Minibinder variants against a Frankiaceae DUF397 protein

The target was a DUF397 domain-containing protein from Frankiaceae.

Target sequence: MSVENGSTSTRPAPVLGSQYGTCGGKSAFARETSPGSWQVKVHDPSNPRAGHDGWVMIGSGWPTLSEASAATGLS

Starting binder sequence: SDKKNLAKLERELDNPNIPIENIKAKIEIAKEVMGDIKRFIRRLKRLARKYKKIDPKKARQIRREIRELKKNYRLVRRFRRRAKRKLRRKLAQ

In silico complex, binder last:
């Protein structure tokens, strides 16, 4: 069992929560990048900031999925 | 847990009616997870070097964690490859 005080745990949780949806009619997902830290990406290939596969990060750092969804309109 | 989260992604991918856009999202998620694991492994390698003489038990613990992360990386890579194959099959229909 890992102790969760900050001095003894080095274990990451690299496959964390995720939720597919849409933002403003575009495909989107939220992903937990570390415990309690969510980001949202939208598939928007015409956006100049889109990566090679057309995904744009529109925000990060929300502590919960609910807050990430409220801030971005992910549904 | 990361095992439960990966299992959820795999079950969703196995749905024969999965929308193409959901497959694309899973590919992107897997790519990001692989990058996160690599960055964390680099960080842990530096930490293990720092503790090698100071606290050898902690350095060994960190190296065990690195081995577990490498296993997780391979599982996520396998998932991403499966998702890409399914995407190609669906696009060919």

All structures and all shifts in binding described here were computed, not measured.

1. Ile29Met changed a residue in the binder's second helix that lay against target Phe29 and Arg31. Computed binding fell steeply, and the starting design remained the running best. The variant could not be placed reliably on the target. A branched, fairly rigid isoleucine may fit beside the phenylalanine ring better than a longer, more flexible methionine.

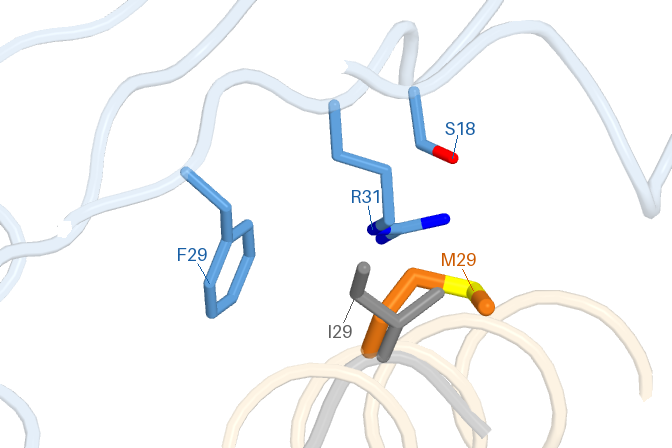
Ile29Met laid onto the earlier design's pose, with the old side chain in gray, the new one in orange and target Ser18, Phe29 and Arg31 in blue. In every panel, a dashed line is a polar contact in that particular model; a bond that most other predictions lack is treated as absent in the text.

2. Phe40Asp, farther along the second helix, replaced a ring that rested on target Pro12. The change was predicted to diminish binding greatly and was dropped. No dependable bound arrangement emerged. Aromatic rings pair well with proline, and a small, charged aspartate was probably a poor substitute beside that nonpolar surface.

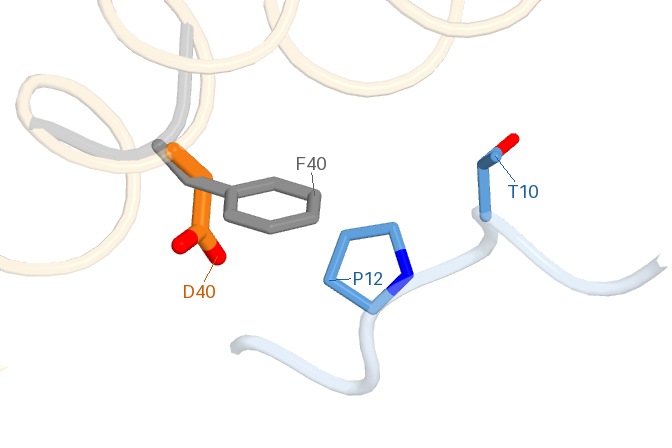
Phe40Asp laid onto the earlier design's pose, near target Thr10 and Pro12.

3. Glu21Gln/Glu32Asp altered two acids in the second helix. Binder Glu21 had touched target Ser27, while Glu32 had formed salt bridges with target Arg31 and Lys41 and a hydrogen bond with Gln39. Computed binding went up sharply, and the pair became the running best. Gln21 still touched Ser27, and Asp32 kept the bridge to Lys41 and lay against Arg31. The shorter acid may have fitted better between these basic residues, or removing the charge at position 21 may have helped, but neither change was tried alone.

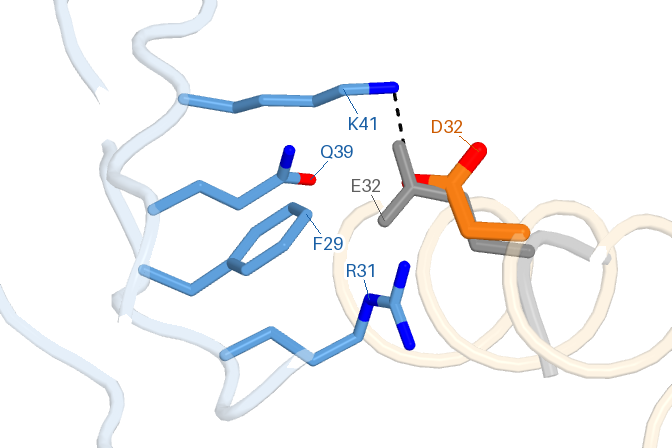
Glu32Asp with target Phe29, Arg31, Gln39 and Lys41.

4. Leu9Trp/Glu28Val involved the first and second helices. Binder Leu9 had only grazed target Val15, Ser18 and Tyr20. Binder Glu28 had lain across target Phe29 and Trp55 and formed a salt bridge with Lys41, close to the like-charged Asp53. Predicted binding dropped far below the running best, and both changes were discarded. With no trustworthy placement, the cause stayed uncertain: tryptophan could have crowded the interface, and valine could not have kept the bridge.

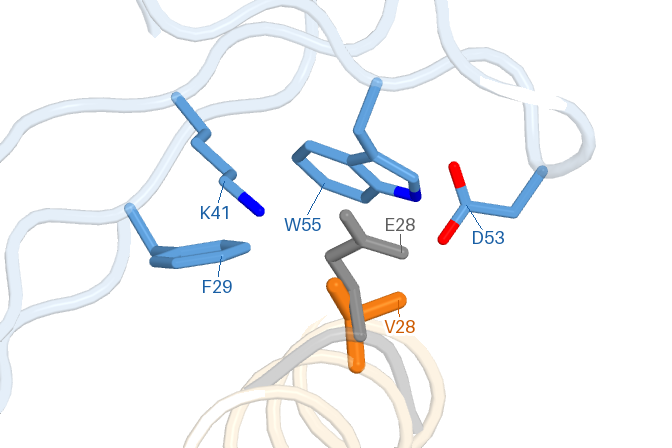
Glu28Val with target Phe29, Lys41, Asp53 and Trp55.

5. Ile62Tyr changed a third-helix residue that touched Val3, near the target's amino terminus. Computed binding held about level, so Ile62 stayed. The tyrosine found no consistent partner on the target, which suggested that the contact with Val3 had contributed little.

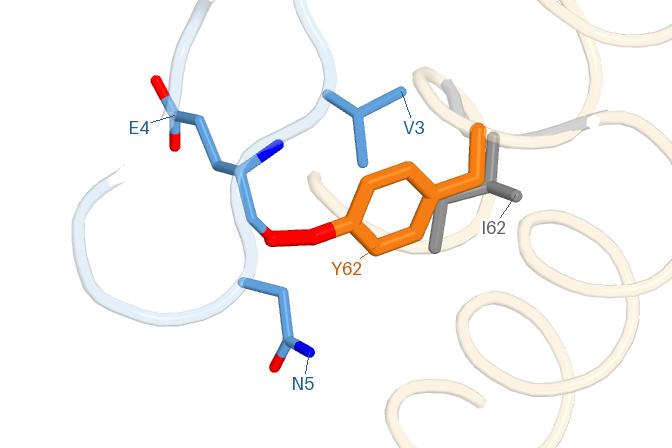
Ile62Tyr with target Val3, Glu4 and Asn5.

6. Asp2Phe/Asp36Asn removed two negative charges from the binder. Asp2, in the first helix, had touched target Ala13 and Pro14, and Asp36, in the second, had formed a salt bridge with target Arg31. Together the changes were predicted to diminish binding severely, and the running best stood. The variant had no convincing position on the target. Neutral asparagine could not have sustained the salt bridge, a plausible cost, although this trial by itself could not separate the two changes.

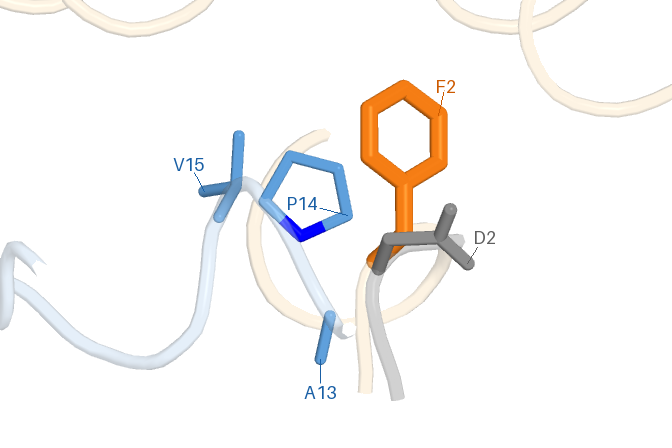
Asp2Phe, from the paired change, with target Ala13, Pro14 and Val15.

7. Asp2Phe was next made alone, again replacing the aspartate beside target Ala13 and Pro14. Computed binding went up, and the change joined the running best. Binder Phe2 settled against target Val15, probably because a hydrophobic ring suited this nonpolar loop better than a carboxylate. The comparison also pointed to Asp36Asn as the damaging change in trial 6, and so to the value of an acid facing target Arg31.

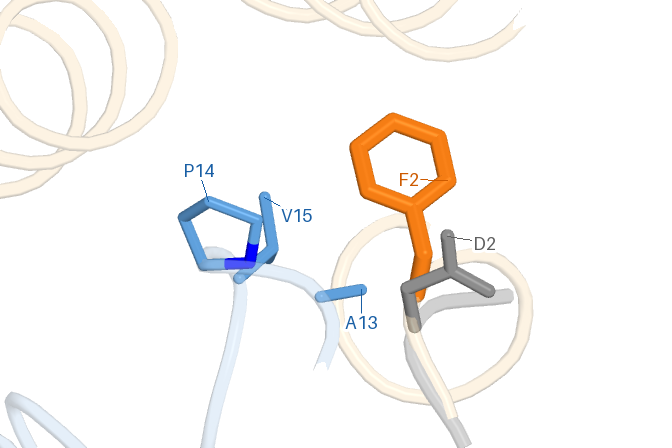
Asp2Phe alone, with target Ala13, Pro14 and Val15.

8. Leu6Pro/Leu69Arg replaced two binder leucines at the fringe of the interface. Leu6, in the first helix, had brushed target Val15, and Leu69, in the third, had brushed target Pro14. Computed binding went down a long way, and neither change was kept. Pro6 made no lasting contact, and Arg69 scarcely reached target Ala13. The binder shifted, so that its Phe2 and Asn5 lost Val15, while its Lys4 met Val15 and the backbone of Ala13. Proline may have distorted the first helix, though arginine could have shared the blame.

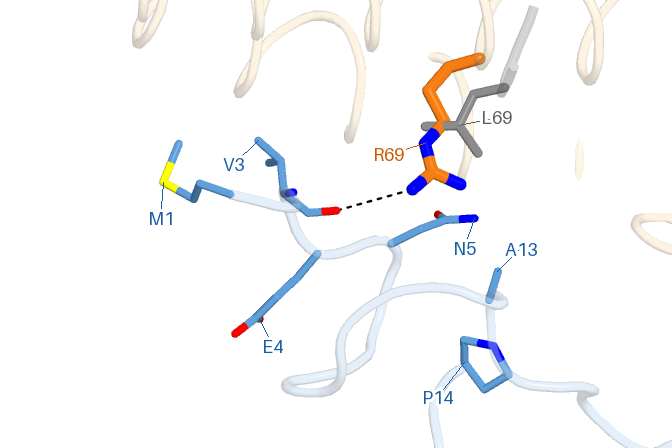
Leu69Arg with target Met1, Val3, Glu4, Asn5, Ala13 and Pro14.

9. Val33Ile added one carbon to a second-helix side chain that sat against target Val15. It was predicted to diminish binding, and valine was retained. Although larger, Ile33 made only glancing contact with target Val15 and Arg31. The extra bulk apparently could not be turned into close packing at this spot.

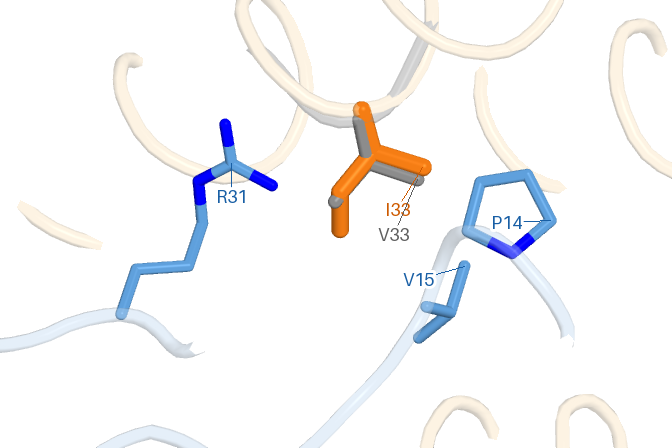
Val33Ile with target Pro14, Val15 and Arg31.

10. Asn22Glu changed a residue early in the second helix that only just reached target Tyr20. Computed binding rose, giving a new running best. Glu22 lay against the tyrosine, and the binder shifted: its Phe2 and Asn5 gave up target Val15, while its Phe2, Leu6 and Leu9 gathered around target Leu16. The gain may have owed as much to this hydrophobic cluster as to the closer contact with Tyr20.

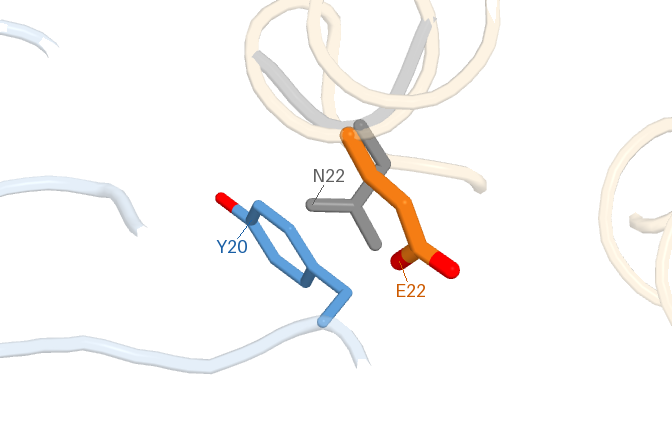
Asn22Glu with target Tyr20.

11. Leu9Met/Glu22Arg changed the binder residues that touched target Leu16 and Tyr20, respectively. Computed binding went down, and the pair was set aside. Both new side chains kept those partners, and binder Glu28 and Phe40 gained packing against target Lys41 and Pro14, respectively. However, binder Lys8 lost its hydrogen bond to the backbone of target Ser18. That loss, the charge reversal or methionine's flexibility could each have contributed.

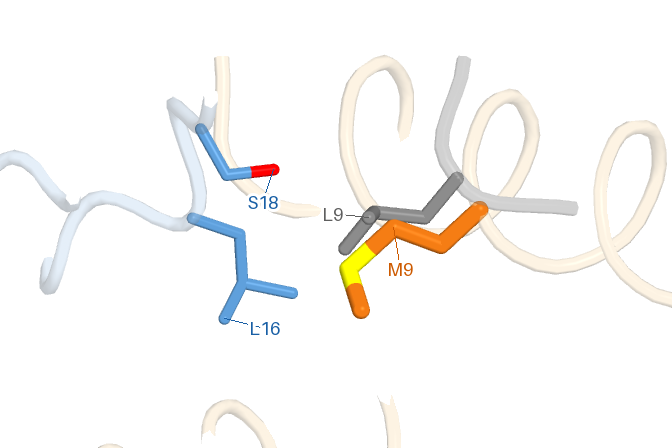
Leu9Met with target Leu16 and Ser18.

12. Gln21Leu replaced a binder glutamine that now both touched target Ser27 and hydrogen-bonded to target His43. Predicted binding was essentially unchanged, and Gln21 stayed. Leucine lay against the same two residues, so nonpolar contact may have made up for the hydrogen bond. Elsewhere, binder Phe40 took over from Phe2 and Leu69 at target Pro14, and binder Arg43 approached the like-charged target Arg11.

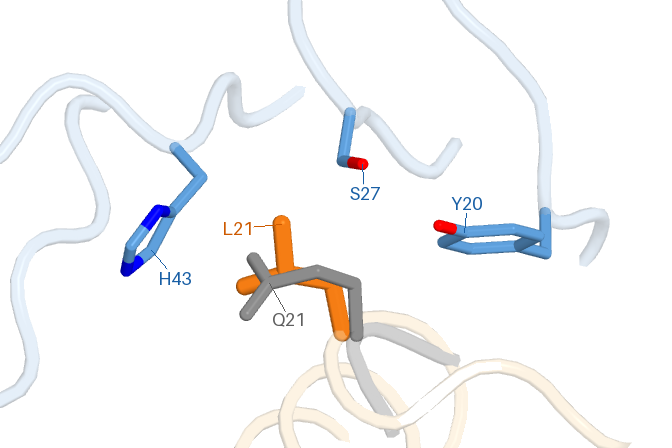
Gln21Leu with target Tyr20, Ser27 and His43.

13. Ala25Val/Asp32Glu enlarged two second-helix residues. Binder Ala25 had nestled among target Tyr20, Phe29 and Trp55, and Asp32 by now formed salt bridges with both target Arg31 and Lys41. A large fall in computed binding followed, and the running best was unchanged. Both new residues kept these partners, but binder Gln21 lost its hydrogen bond to target His43. Larger side chains may have held the helix slightly off the target's strands, though the effect could not be assigned to either one.

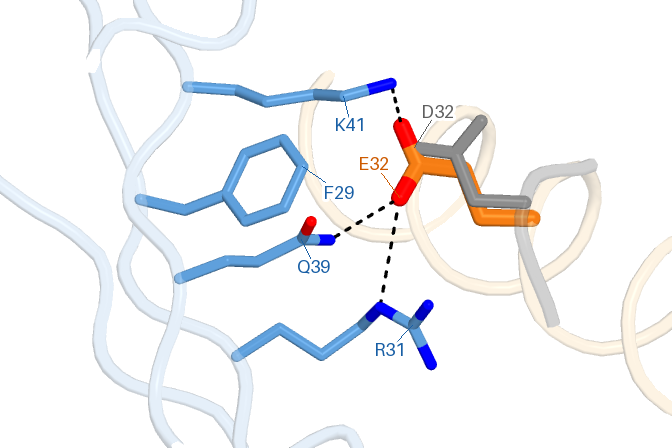
Asp32Glu with target Phe29, Arg31, Gln39 and Lys41.

14. Glu28Ser/Asp32His replaced both binder acids that paired with target Lys41. Glu28 had also covered target Phe29 and Trp55, and Asp32 had also paired with target Arg31. The changes were predicted to diminish binding heavily and were not carried forward. The binder adopted a different pose, with Ser28 hydrogen-bonded to Trp55, and His32 touching Phe29 and hydrogen-bonded to Arg31. These bonds probably could not replace the salt bridges that had positioned the helix.

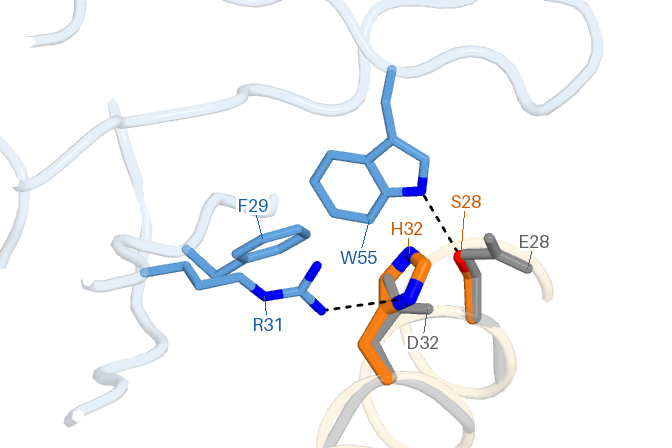
Glu28Ser/Asp32His with target Phe29, Arg31 and Trp55, the old binder laid onto the new pose.

15. Glu22Tyr put an aromatic ring in place of the binder glutamate lying against target Tyr20. Computed binding declined, so Glu22 was kept. Tyr22 still touched Tyr20, but the binder shifted, with its Phe2, Leu6 and Leu9 leaving target Leu16 and its Phe2 and Asn5 returning to target Val15. This reversed the rearrangement of trial 10 and supported the idea that glutamate helped by favoring the pose centered on Leu16.

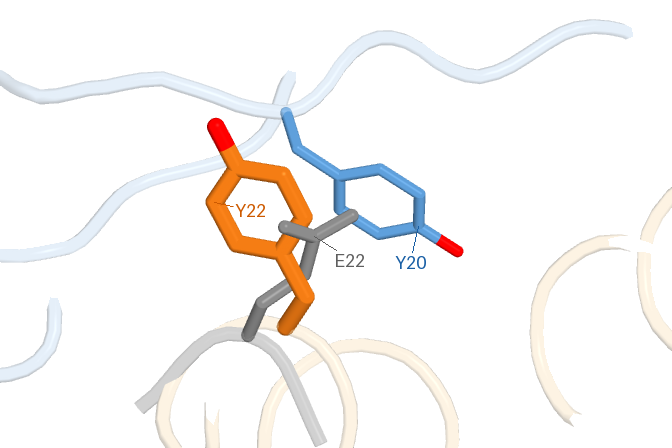
Glu22Tyr with target Tyr20.

16. Leu69Trp enlarged a third-helix residue that rested on target Pro14. Computed binding stayed about the same, and leucine remained. Trp69 reached both Ala13 and Pro14 of the target. Binder Asp36 and Phe40 also gained contact with Pro14, and binder Arg43 with target Arg11, while binder Phe2 lost Pro14. Extra contact along this part of the loop seemed to bring little net benefit.

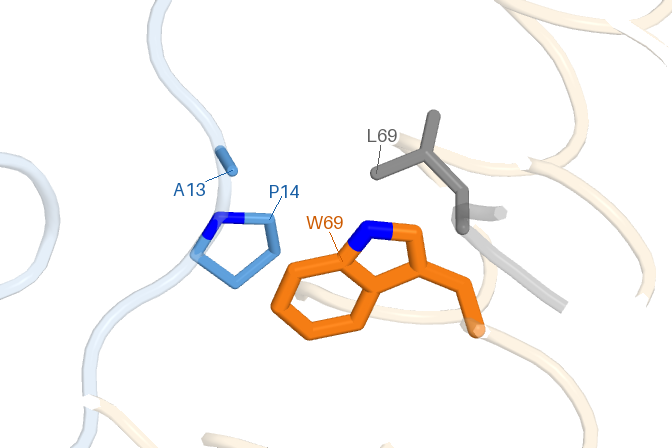
Leu69Trp with target Ala13 and Pro14.

17. Phe40Tyr added a hydroxyl to a second-helix ring that had no persistent target contact in the running best. There was no clear movement in predicted binding, and the change was not adopted. Tyr40 lay against target Pro12 and Pro14. Taken with trial 2, this suggested that either aromatic ring was acceptable here, although the contacts alone did not explain why aspartate had cost so much.

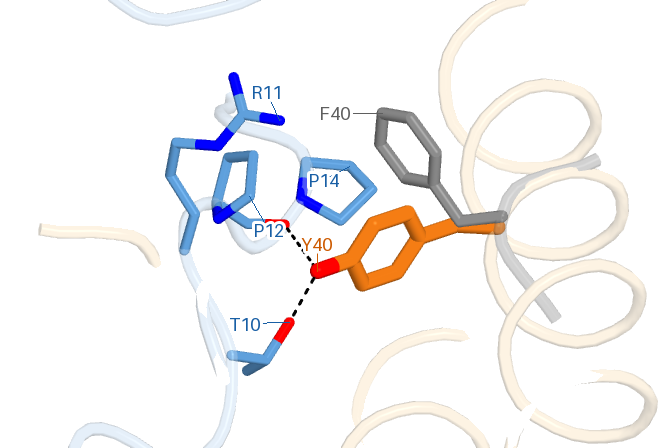
Phe40Tyr with target Thr10, Arg11, Pro12 and Pro14.

The best design overall was the one from trial 10, carrying Asp2Phe/Glu21Gln/Asn22Glu/Glu32Asp. Its computed binding was far above that of the starting design, and its interface was predicted with confidence.

Final binder sequence: SFKKNLAKLERELDNPNIPIQEIKAKIEIAKDVMGDIKRFIRRLKRLARKYKKIDPKKARQIRREIRELKKNYRLVRRFRRRAKRKLRRKLAQ

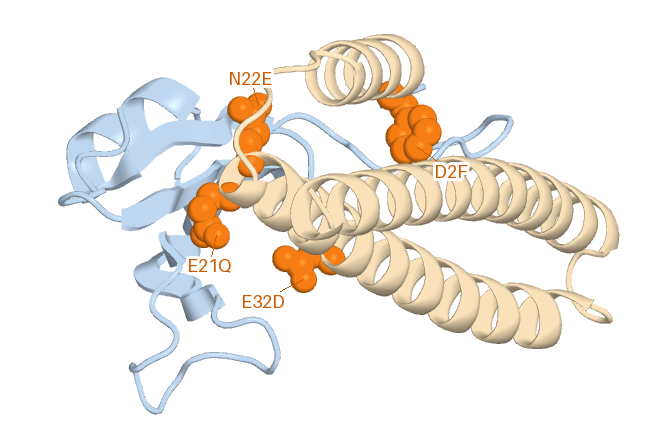
The whole final complex, with the target in pale blue, the binder in pale orange and the side chains that differ from the start as orange spheres.

Against this target, the predictions favored a binder whose second helix lay closely across the strands. Small Ala25 and branched Ile29 faced the aromatic patch made by target Tyr20, Phe29 and Trp55. Acids at binder positions 28, 32 and 36 met target Lys41 and Arg31, with the clearest individual evidence for Asp36. Aspartate at position 32 appeared in the better variant of both comparisons with glutamate, but always alongside another difference. Near the start of that helix, glutamate was the preferred residue at position 22, beside target Tyr20, while position 21 accepted glutamine or leucine.

Along the target's loop, the predictions favored hydrophobic side chains, with binder Phe2, Leu6, Leu9 and Val33 surrounding target Leu16. Larger aromatic residues at binder positions 40, 62 and 69 offered no clear advantage. The single changes to avoid were methionine at 29, isoleucine at 33, tyrosine at 22, asparagine at 36 and aspartate at 40. Paired changes argued more tentatively against proline in the first helix, added bulk at 9 or 25, arginine at 22 or 69, and removal of the acids facing target Lys41.